Mutating a nanobody against a bacterial 4a-hydroxytetrahydrobiopterin dehydratase

The target is a 4a-hydroxytetrahydrobiopterin dehydratase from Alphaproteobacteria; the sequence shown may be one domain of it.

Target: MESGSSSVLPPGWSGDERRIAKIFTFASFPQAIAFMVEVAFFCEAANHHPDWTNTYRRVSVELTTHDAGRVTEKDLRLARHMDEVHGRLTGR

The binder is a nanobody, numbered here sequentially along its chain.

Starting nanobody: QVQLQESGGGVVGPGGSLRLACAFSGRTISEYNMAWFRQTPGEERDFVAAISWSGGIISYGDFVEGRFTITRDNAKNTVNLQMNFLKPEDTADYYCAARHHNQPVFEYPYWGQGTQVTVSS

The predicted pose of the binder on its target:
């Protein structure tokens, strides 16, 4: 397909066709942990998991679909879910 | 070696528009993910926009809210940032950055020297 169309990532996400990433920042360490715990339930249900690291009030996330070697809809759904959880926990 | 040069900055009133350009040289832009960042003195750089090497993936920072559009022109070795509905908080130095699509890290190793955008009433 040579349509030249582009996909716009959810706000705050960056990357390319191989992987996407975002850094989430929280008001406290417990809030960062709560974010990861809530997202973990979604990951288990979707059987799709991020590469992520928590450092104090930050959670650094990378998403890709390893067996496809690229970003797929599974990654985009998880990205949107993370944004929803983050917005709820931080009030935006 | 990769070299980046921004242009198009200037002074504009609130609600105005500017179009930034980034000239890419030294290598072929088609293999690079391109991005714009901005910075005010004493603060960390803020992510503004990025467009993947193929042009298939575009991303924007949270604060952009649909006001900016990033595009690339591989034939001209340029990337552009159309900025509309500018606000005083958009005042910053704007930097073009590049990352080869094969690099495994988020960070951009190549940066321009910046172009100043000032939004004032």
């Amino acid at each position: 397909m040579e349509s030249g169309s582009s996909s716009v990532l959810p706000p705050g996400w960056s990357g390319d066709e191989r992987r996407i990433a975002k850094i989430f920042t929280f008001a406290s360490f417990p809030q960062a942990i709560a974010f990861m715990v809530e997202v973990a339930f979604f990951c288990e249900a979707a059987n799709h998991h991020p590469d992520w690291t928590n450092t104090y009030r930050r959670v650094s996330v990378e998403l890709t679909t390893h067996d496809a070697g690229r970003v797929t809809e599974k990654d985009l759904r998880l990205a949107r879910h993370m944004d929803e959880v983050h917005g709820r926990l931080t009030g935006r | 070696q990769v070299q980046l040069q921004e242009s198009g900055g200037g002074v504009v009133g609130p609600g105005g528009s500017l179009r930034l350009a980034c000239a890419f040289s030294g290598r072929t832009i088609s293999e690079y993910n391109m991005a714009w960042f901005r910075q005010t003195p004493g603060e960390e750089r803020d992510f503004v926009a990025a467009i993947s090497w193929s042009g298939g993936i575009i991303s924007y920072g949270d604060f952009v809210e649909g006001r900016f559009t990033i595009t690339r022109d591989n034939a001209k070795n340029t990337v552009n940032l159309q900025m509309n509905f500018l606000k005083p908080e958009d005042t910053a130095d704007y930097y073009c950055a590049a990352r080869h699509h094969n690099q495994p890290v988020f960070e951009y190793p190549y940066w321009g020297q910046g172009t100043q955008v000032t939004v004032s009433s």

Nothing here was measured in a laboratory: the structures are computed models, and each mutation was judged by how confidently a structure prediction model placed the two proteins together.

The first round changed one residue in CDR3, H101L. The mutant outperformed the starting nanobody in silico and became the working design. H101 had only brushed against D16 and R18 of the target, and L101 did much the same. The contacts therefore do not explain the gain. What changed was the character of the side chain, from polar to greasy.

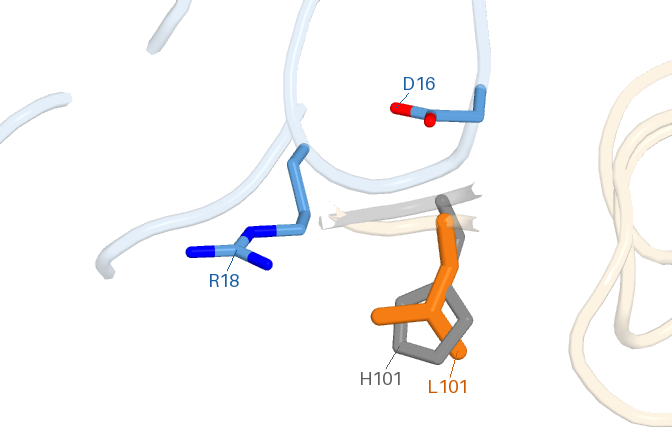
Close-up of H101L, with the old side chain in gray, the new one in orange, and target residues D16 and R18 in blue. These views use one predicted model apiece and draw its polar contacts as dashes; some don't hold up in repeat predictions, and the text doesn't count them.

Next came S54K, in CDR2. By the model, the mutant was about as likely to bind as the working design, which stayed as it was. S54 had hydrogen-bonded to the target's E17, while K54 packed against that same residue. Elsewhere, the binder's R99 lost its salt bridge with D16. Lysine's positive charge suits a site beside acidic E17, which may have offset the losses.

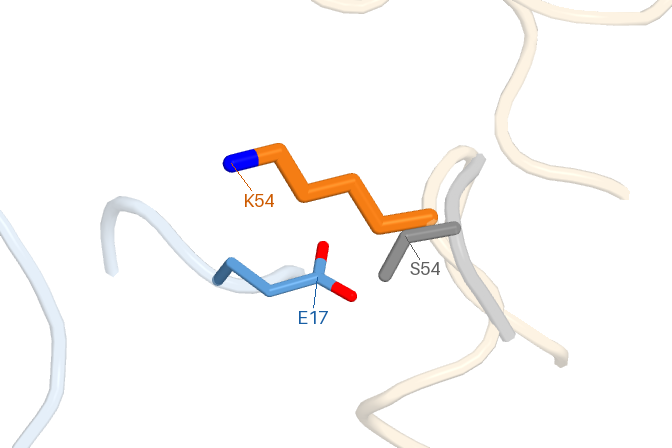
Close-up of S54K beside target residue E17.

R99N, in CDR3, was also predicted to make little difference, and it was not carried forward. R99 had formed a salt bridge with the target's D16; N99, which has no charge, made no lasting contact. In the same model, the binder's F106 picked up packing against G15, R19 and I20. That extra packing may have compensated for the lost charge pair.

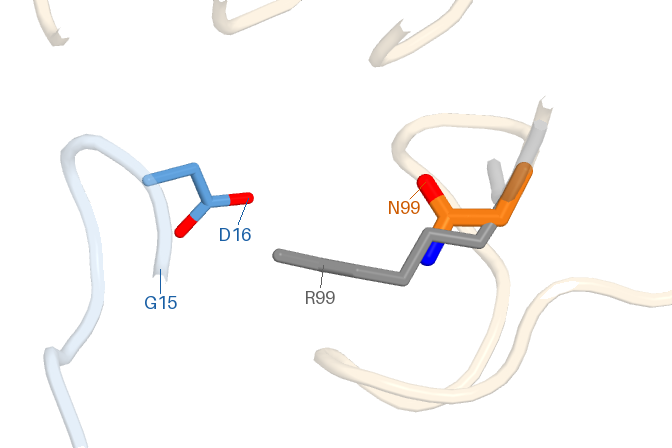
Close-up of R99N, with target residues G15 and D16.

Two neighbors in CDR2 then changed together, I57Y and I58N. The pair underperformed the working design in silico and was dropped. I57 had packed on M1, L9, D16 and E17 of the target; Y57 gave up M1 but reached S7 and V71. At the next position, N58 kept the backbone hydrogen bonds with S7 and L9 but lost I58's packing on V8. F106 gained contacts with K22 and I23, while R99 lost its salt bridge with D16. Polar asparagine is a poor match for greasy V8, which may have contributed, though the round cannot separate the two mutations.

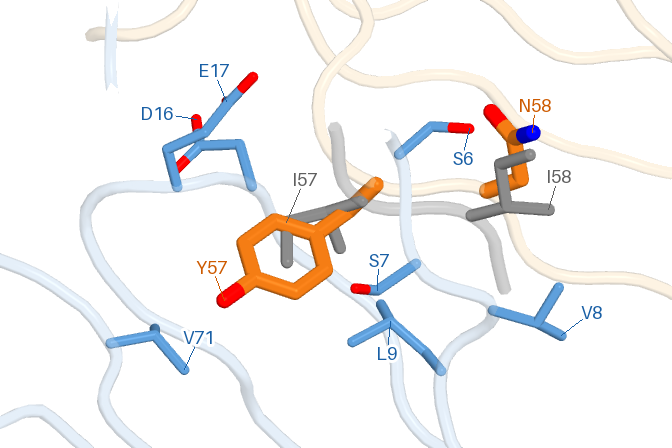
Close-up of I57Y and I58N, with target residues including L9, D16, E17 and V8.

S52D, another CDR2 mutation, was expected to hurt binding badly, and the working design was kept. S52 had packed on the target's D16 and hydrogen-bonded to E17. With D52, the model no longer settled on a clear placement for the nanobody, so no new contacts can be read. A likely reason is charge: aspartate is negative, as are D16 and E17.

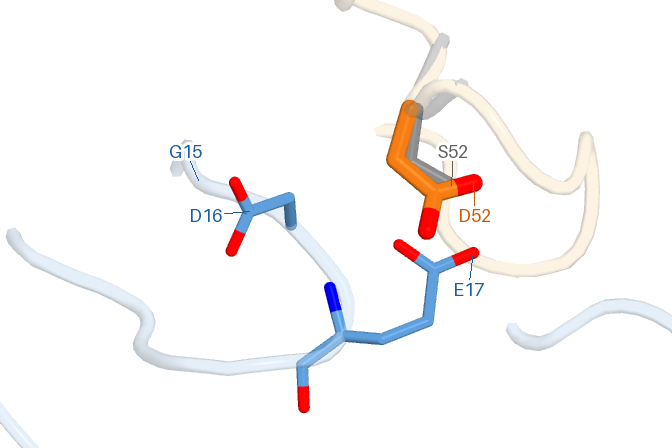
Close-up of S52D, with the mutant laid onto the earlier design's pose near target residues G15, D16 and E17.

The same position changed again in the next round, this time alongside CDR1: N33S with S52G. Together they were expected to help, and both entered the working design. S33 preserved the hydrogen bond to D16 that N33 had made, without its packing. G52 gave up the contacts of the serine side chain and touched D16 and E17 only lightly. Meanwhile the backbones of W53, S54 and G55 all hydrogen-bonded to E17. Smaller side chains may have let the loop settle more closely, but neither mutation was tested alone.

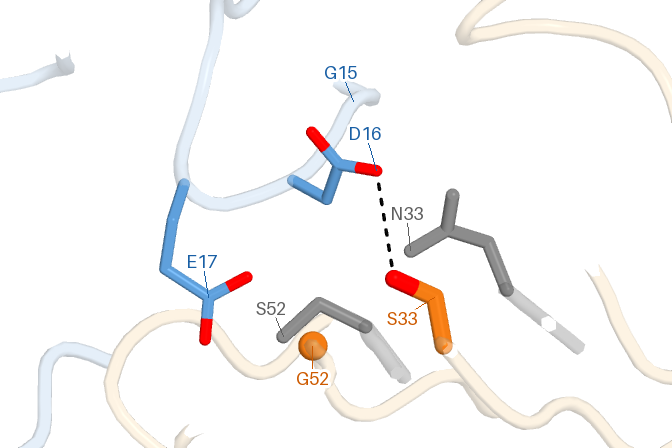
Close-up of S52G and N33S, with target residues G15, D16 and E17.

G52D was then paired with P104V in CDR3. The double mutant was far less likely to bind, by the model, and was discarded. G52 had lain lightly against D16 and E17, and P104 had grazed R18; no dependable placement remained from which to read their replacements. An aspartate facing the same two acids again offers a plausible reason, in line with S52D alone. The share due to P104V is unknown.

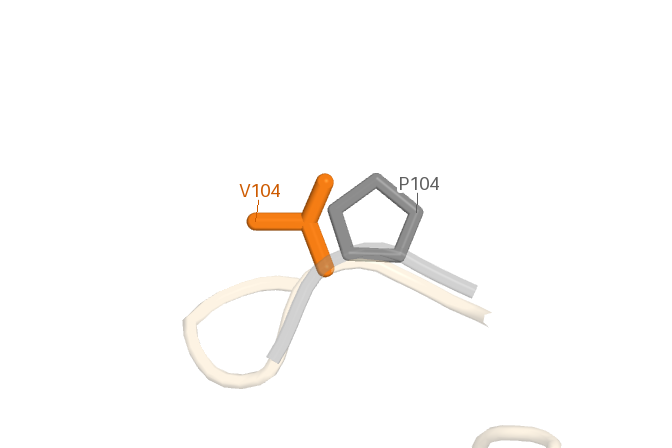
Close-up of P104V, with the mutant laid onto the earlier design's pose and no target residue near enough to be drawn.

I57N and L101R, in CDR2 and CDR3, came next. This pair severely underperformed in silico, leaving the working design unchanged. I57 had packed on L9, D16 and E17, and the backbone of L101 had hydrogen-bonded to R18. The model gave no trustworthy arrangement for the mutant. Replacing a greasy isoleucine with polar asparagine probably weakened the packing near L9, but the damage cannot be divided between the two mutations.

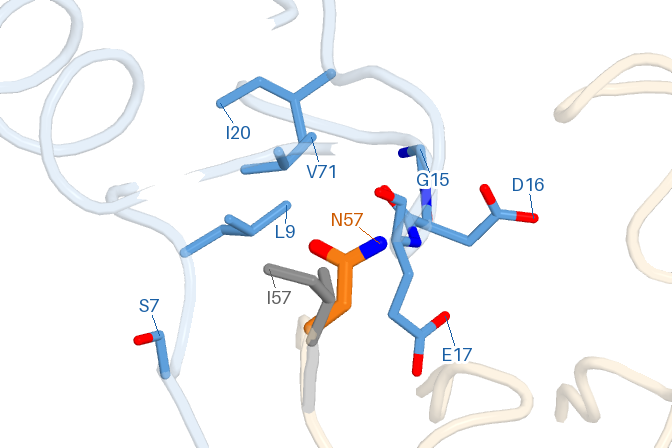
Close-up of I57N, with the mutant laid onto the earlier design's pose near target residues including L9, D16 and E17.

The following round combined W53L in CDR2 with Q103R in CDR3. The pair outperformed the working design in silico and replaced it. W53 had packed on the target's E17; L53 lost that packing but kept the backbone hydrogen bond to E17. In CDR3, the backbone hydrogen bonds of residues 101 and 103 moved from R18 to R19, and L101 now packed on R18, while V105 ceased to do so. These exchanges do not clearly account for the gain, and credit cannot be assigned to either mutation.

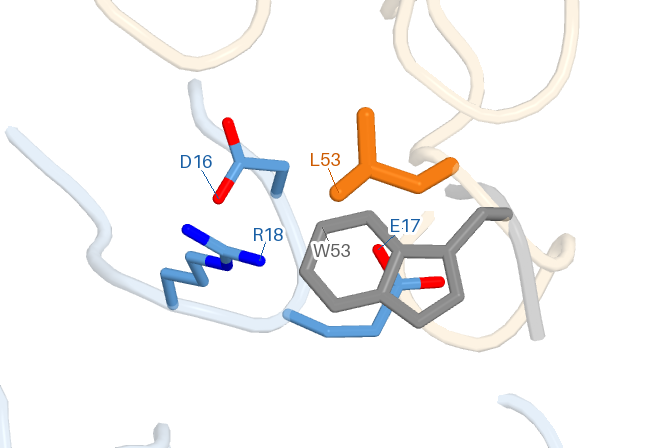
Close-up of W53L, with target residues D16, E17 and R18.

L53D and R99N were then tried together. They were expected to hurt binding greatly, so neither was kept. D53 retained the backbone hydrogen bond to E17 and formed a salt bridge with R70, but it also put a negative charge close to E17. N99 lost R99's salt bridge with D16 and only skimmed R18. The backbone bonds of L101 and R103 returned to R18. Repulsion between D53 and E17 is a reasonable suspect; R99N alone had mattered little, though in an earlier design.

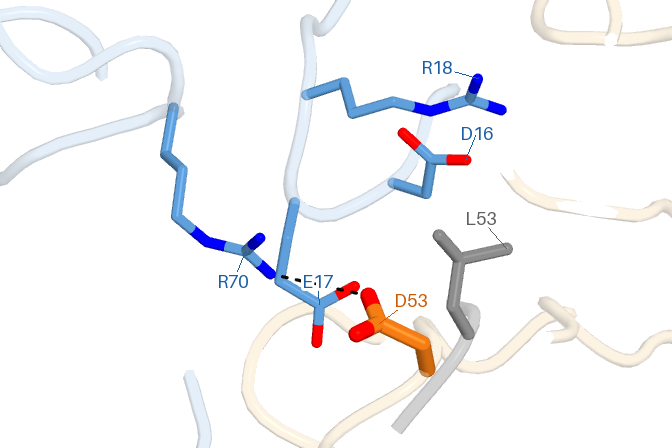
Close-up of L53D, with target residues D16, E17, R18 and R70.

I57L and F106L put leucines into CDR2 and CDR3. By the model, the result was much less likely to bind, and the working design stood. I57 had packed on M1, L9, D16 and E17, and F106 on S14, A21 and K22. Once both had changed, the predicted placement was too uncertain to interpret. Leucine lacks phenylalanine's broad aromatic ring, which may matter at position 106, but this round cannot isolate that effect.

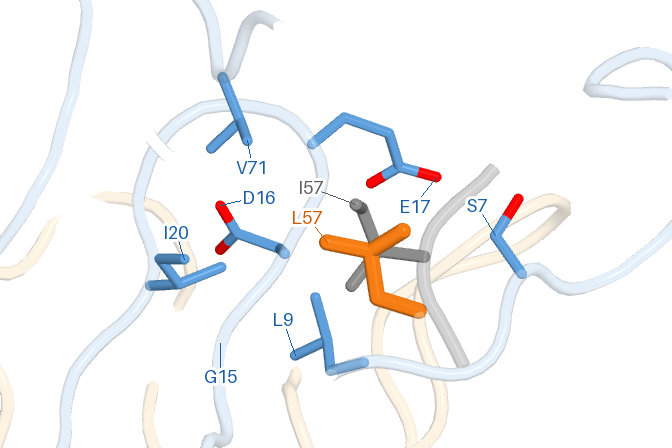
Close-up of I57L, with target residues including L9, D16, E17 and V71.

L53W, restoring the original tryptophan, was joined by R103G. The combination was expected to hurt, and it was rejected. W53 did recover packing and a side-chain hydrogen bond with E17 while keeping its backbone bond. In CDR3, however, the backbone bonds of residues 101 and 103 shifted from R19 to R18, and L101 lost its packing on R18. More contact at position 53 thus did not bring a better prediction, and which mutation did the harm is unresolved.

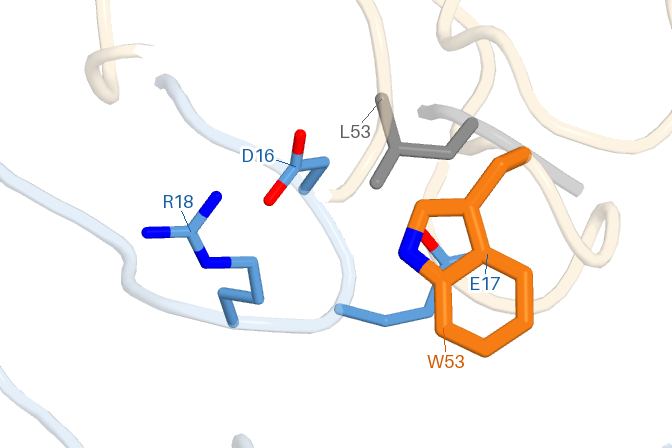
Close-up of L53W, with target residues D16, E17 and R18.

I57L returned with L101H, which restored the starting histidine. This pair, too, fell far short of the working design in silico and was set aside. L57 packed on D16, E17 and V71 but no longer on M1 or L9. H101 kept L101's packing on R18 and backbone bond to R19, and added a hydrogen bond to R18. The lost packing at position 57 may have outweighed that addition, since leucine's different shape did not fill the same space.

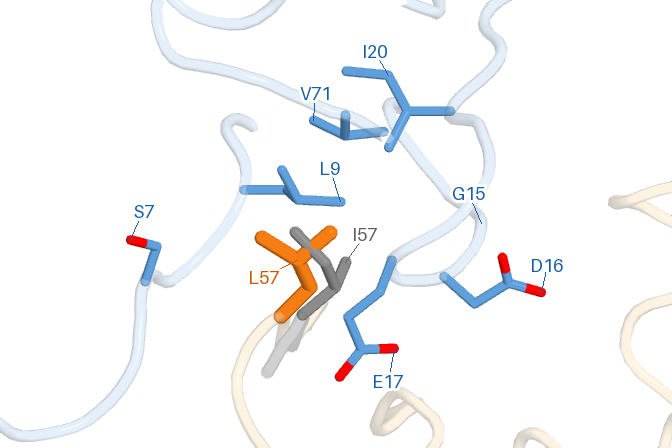
Close-up of I57L, paired with L101H in this round, showing target residues including L9, D16, E17 and V71.

I58K, in CDR2, was tested with P104L in CDR3. The prediction was much poorer, and the working design remained. K58 kept the backbone hydrogen bonds with S7 and L9 but not I58's packing on V8. L104 lost even the slight touch P104 had made on R19, and the backbone bonds from L101 and R103 to R19 disappeared. A charged lysine suits greasy V8 poorly, which is one likely contributor.

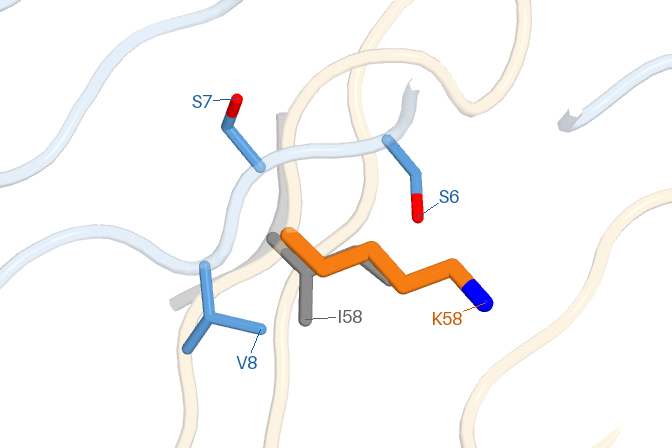
Close-up of I58K, with target residues S6, S7 and V8.

S54T made a small change in CDR2, and the model saw no real difference. The working design was retained. T54 kept both the backbone and the side-chain hydrogen bonds that S54 made to E17. The backbone of G55 gained a bond to S6, and that of I57 one to E17. Serine and threonine share a hydroxyl group, which plausibly explains the near-equal result.

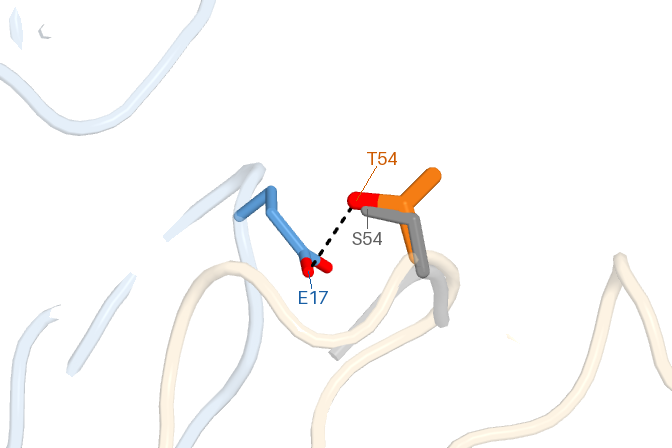
Close-up of S54T beside target residue E17.

S33M in CDR1 and A50F in CDR2 both introduced larger side chains. Together they were predicted to be strongly harmful and were not adopted. S33 had hydrogen-bonded to D16, and A50 had lain lightly against S14. No reliable placement emerged for the mutant. Methionine lacks the hydroxyl that serine offers D16, a possible cause, although the bulk of F50 may have contributed as well.

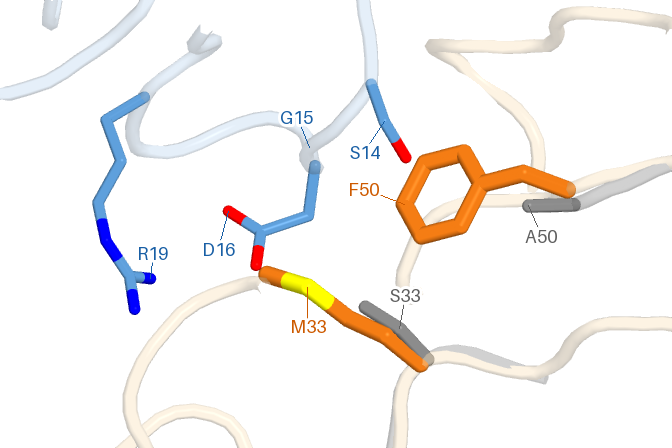
Close-up of A50F and S33M, with the mutant laid onto the earlier design's pose near target residues S14, G15, D16 and R19.

The last round trimmed position 53 with L53A alone. It was far less likely to bind, by the model, and the working design was kept. A53 preserved the backbone hydrogen bond to E17. L101 gained packing on D16 and N102 a hydrogen bond to R18, while F106 lost its packing on K22. Because nothing else was mutated, the drop belongs to this change. Alanine's smaller side chain may be the reason, though the contacts do not show how.

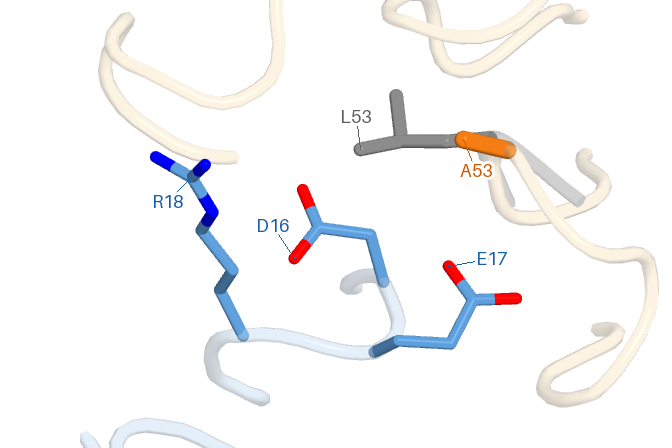
Close-up of L53A, with target residues D16, E17 and R18.

The best design was therefore the one left after W53L and Q103R, which also carries H101L, N33S and S52G. It was predicted to be far better than the starting nanobody, with moderate confidence in its interface.

Final nanobody: QVQLQESGGGVVGPGGSLRLACAFSGRTISEYSMAWFRQTPGEERDFVAAIGLSGGIISYGDFVEGRFTITRDNAKNTVNLQMNFLKPEDTADYYCAARHLNRPVFEYPYWGQGTQVTVSS

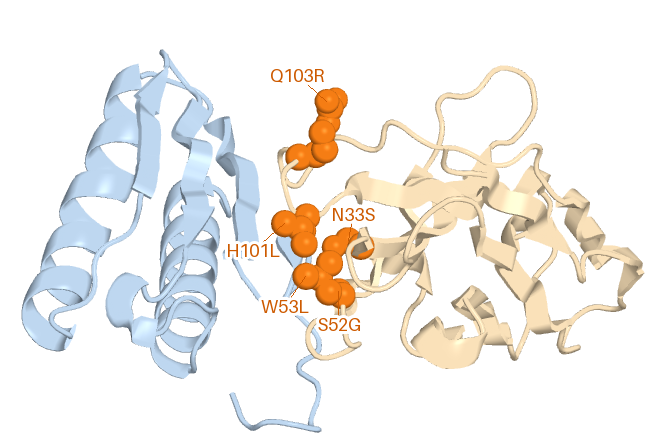
The whole final complex, with the target in pale blue, the nanobody in pale orange, and the side chains that differ from the start shown as orange spheres.

For this target, the predictions favor a CDR2 loop that lies along S7, L9 and E17 and makes many of its hydrogen bonds through its backbone. Around acidic D16 and E17, they favor small or hydroxyl-bearing side chains: serine at 33, glycine at 52, and serine or threonine at 54, where lysine was also tolerated. Aspartate at 52 is the clearest thing to avoid, having failed alone and in a pair. At 53, leucine was predicted to be much better than alanine; aspartate and tryptophan also did worse, but each with a partner mutation.

Isoleucine is the safest choice at 57 and 58, near greasy L9 and V8. Every replacement there came out worse, though always in combination. In CDR3, the predictions favor leucine at 101, near R18, and they keep F106 against S14, A21 and K22, though its replacement was tested only with another mutation. R99 can pair with D16, yet losing it alone cost little. Arginine at 103 arrived with a helpful pair, so its own value remains open, as does the need for proline at 104. Contacts alone are an imperfect guide: tryptophan at 53 touched E17 more than leucine did, without a better prediction.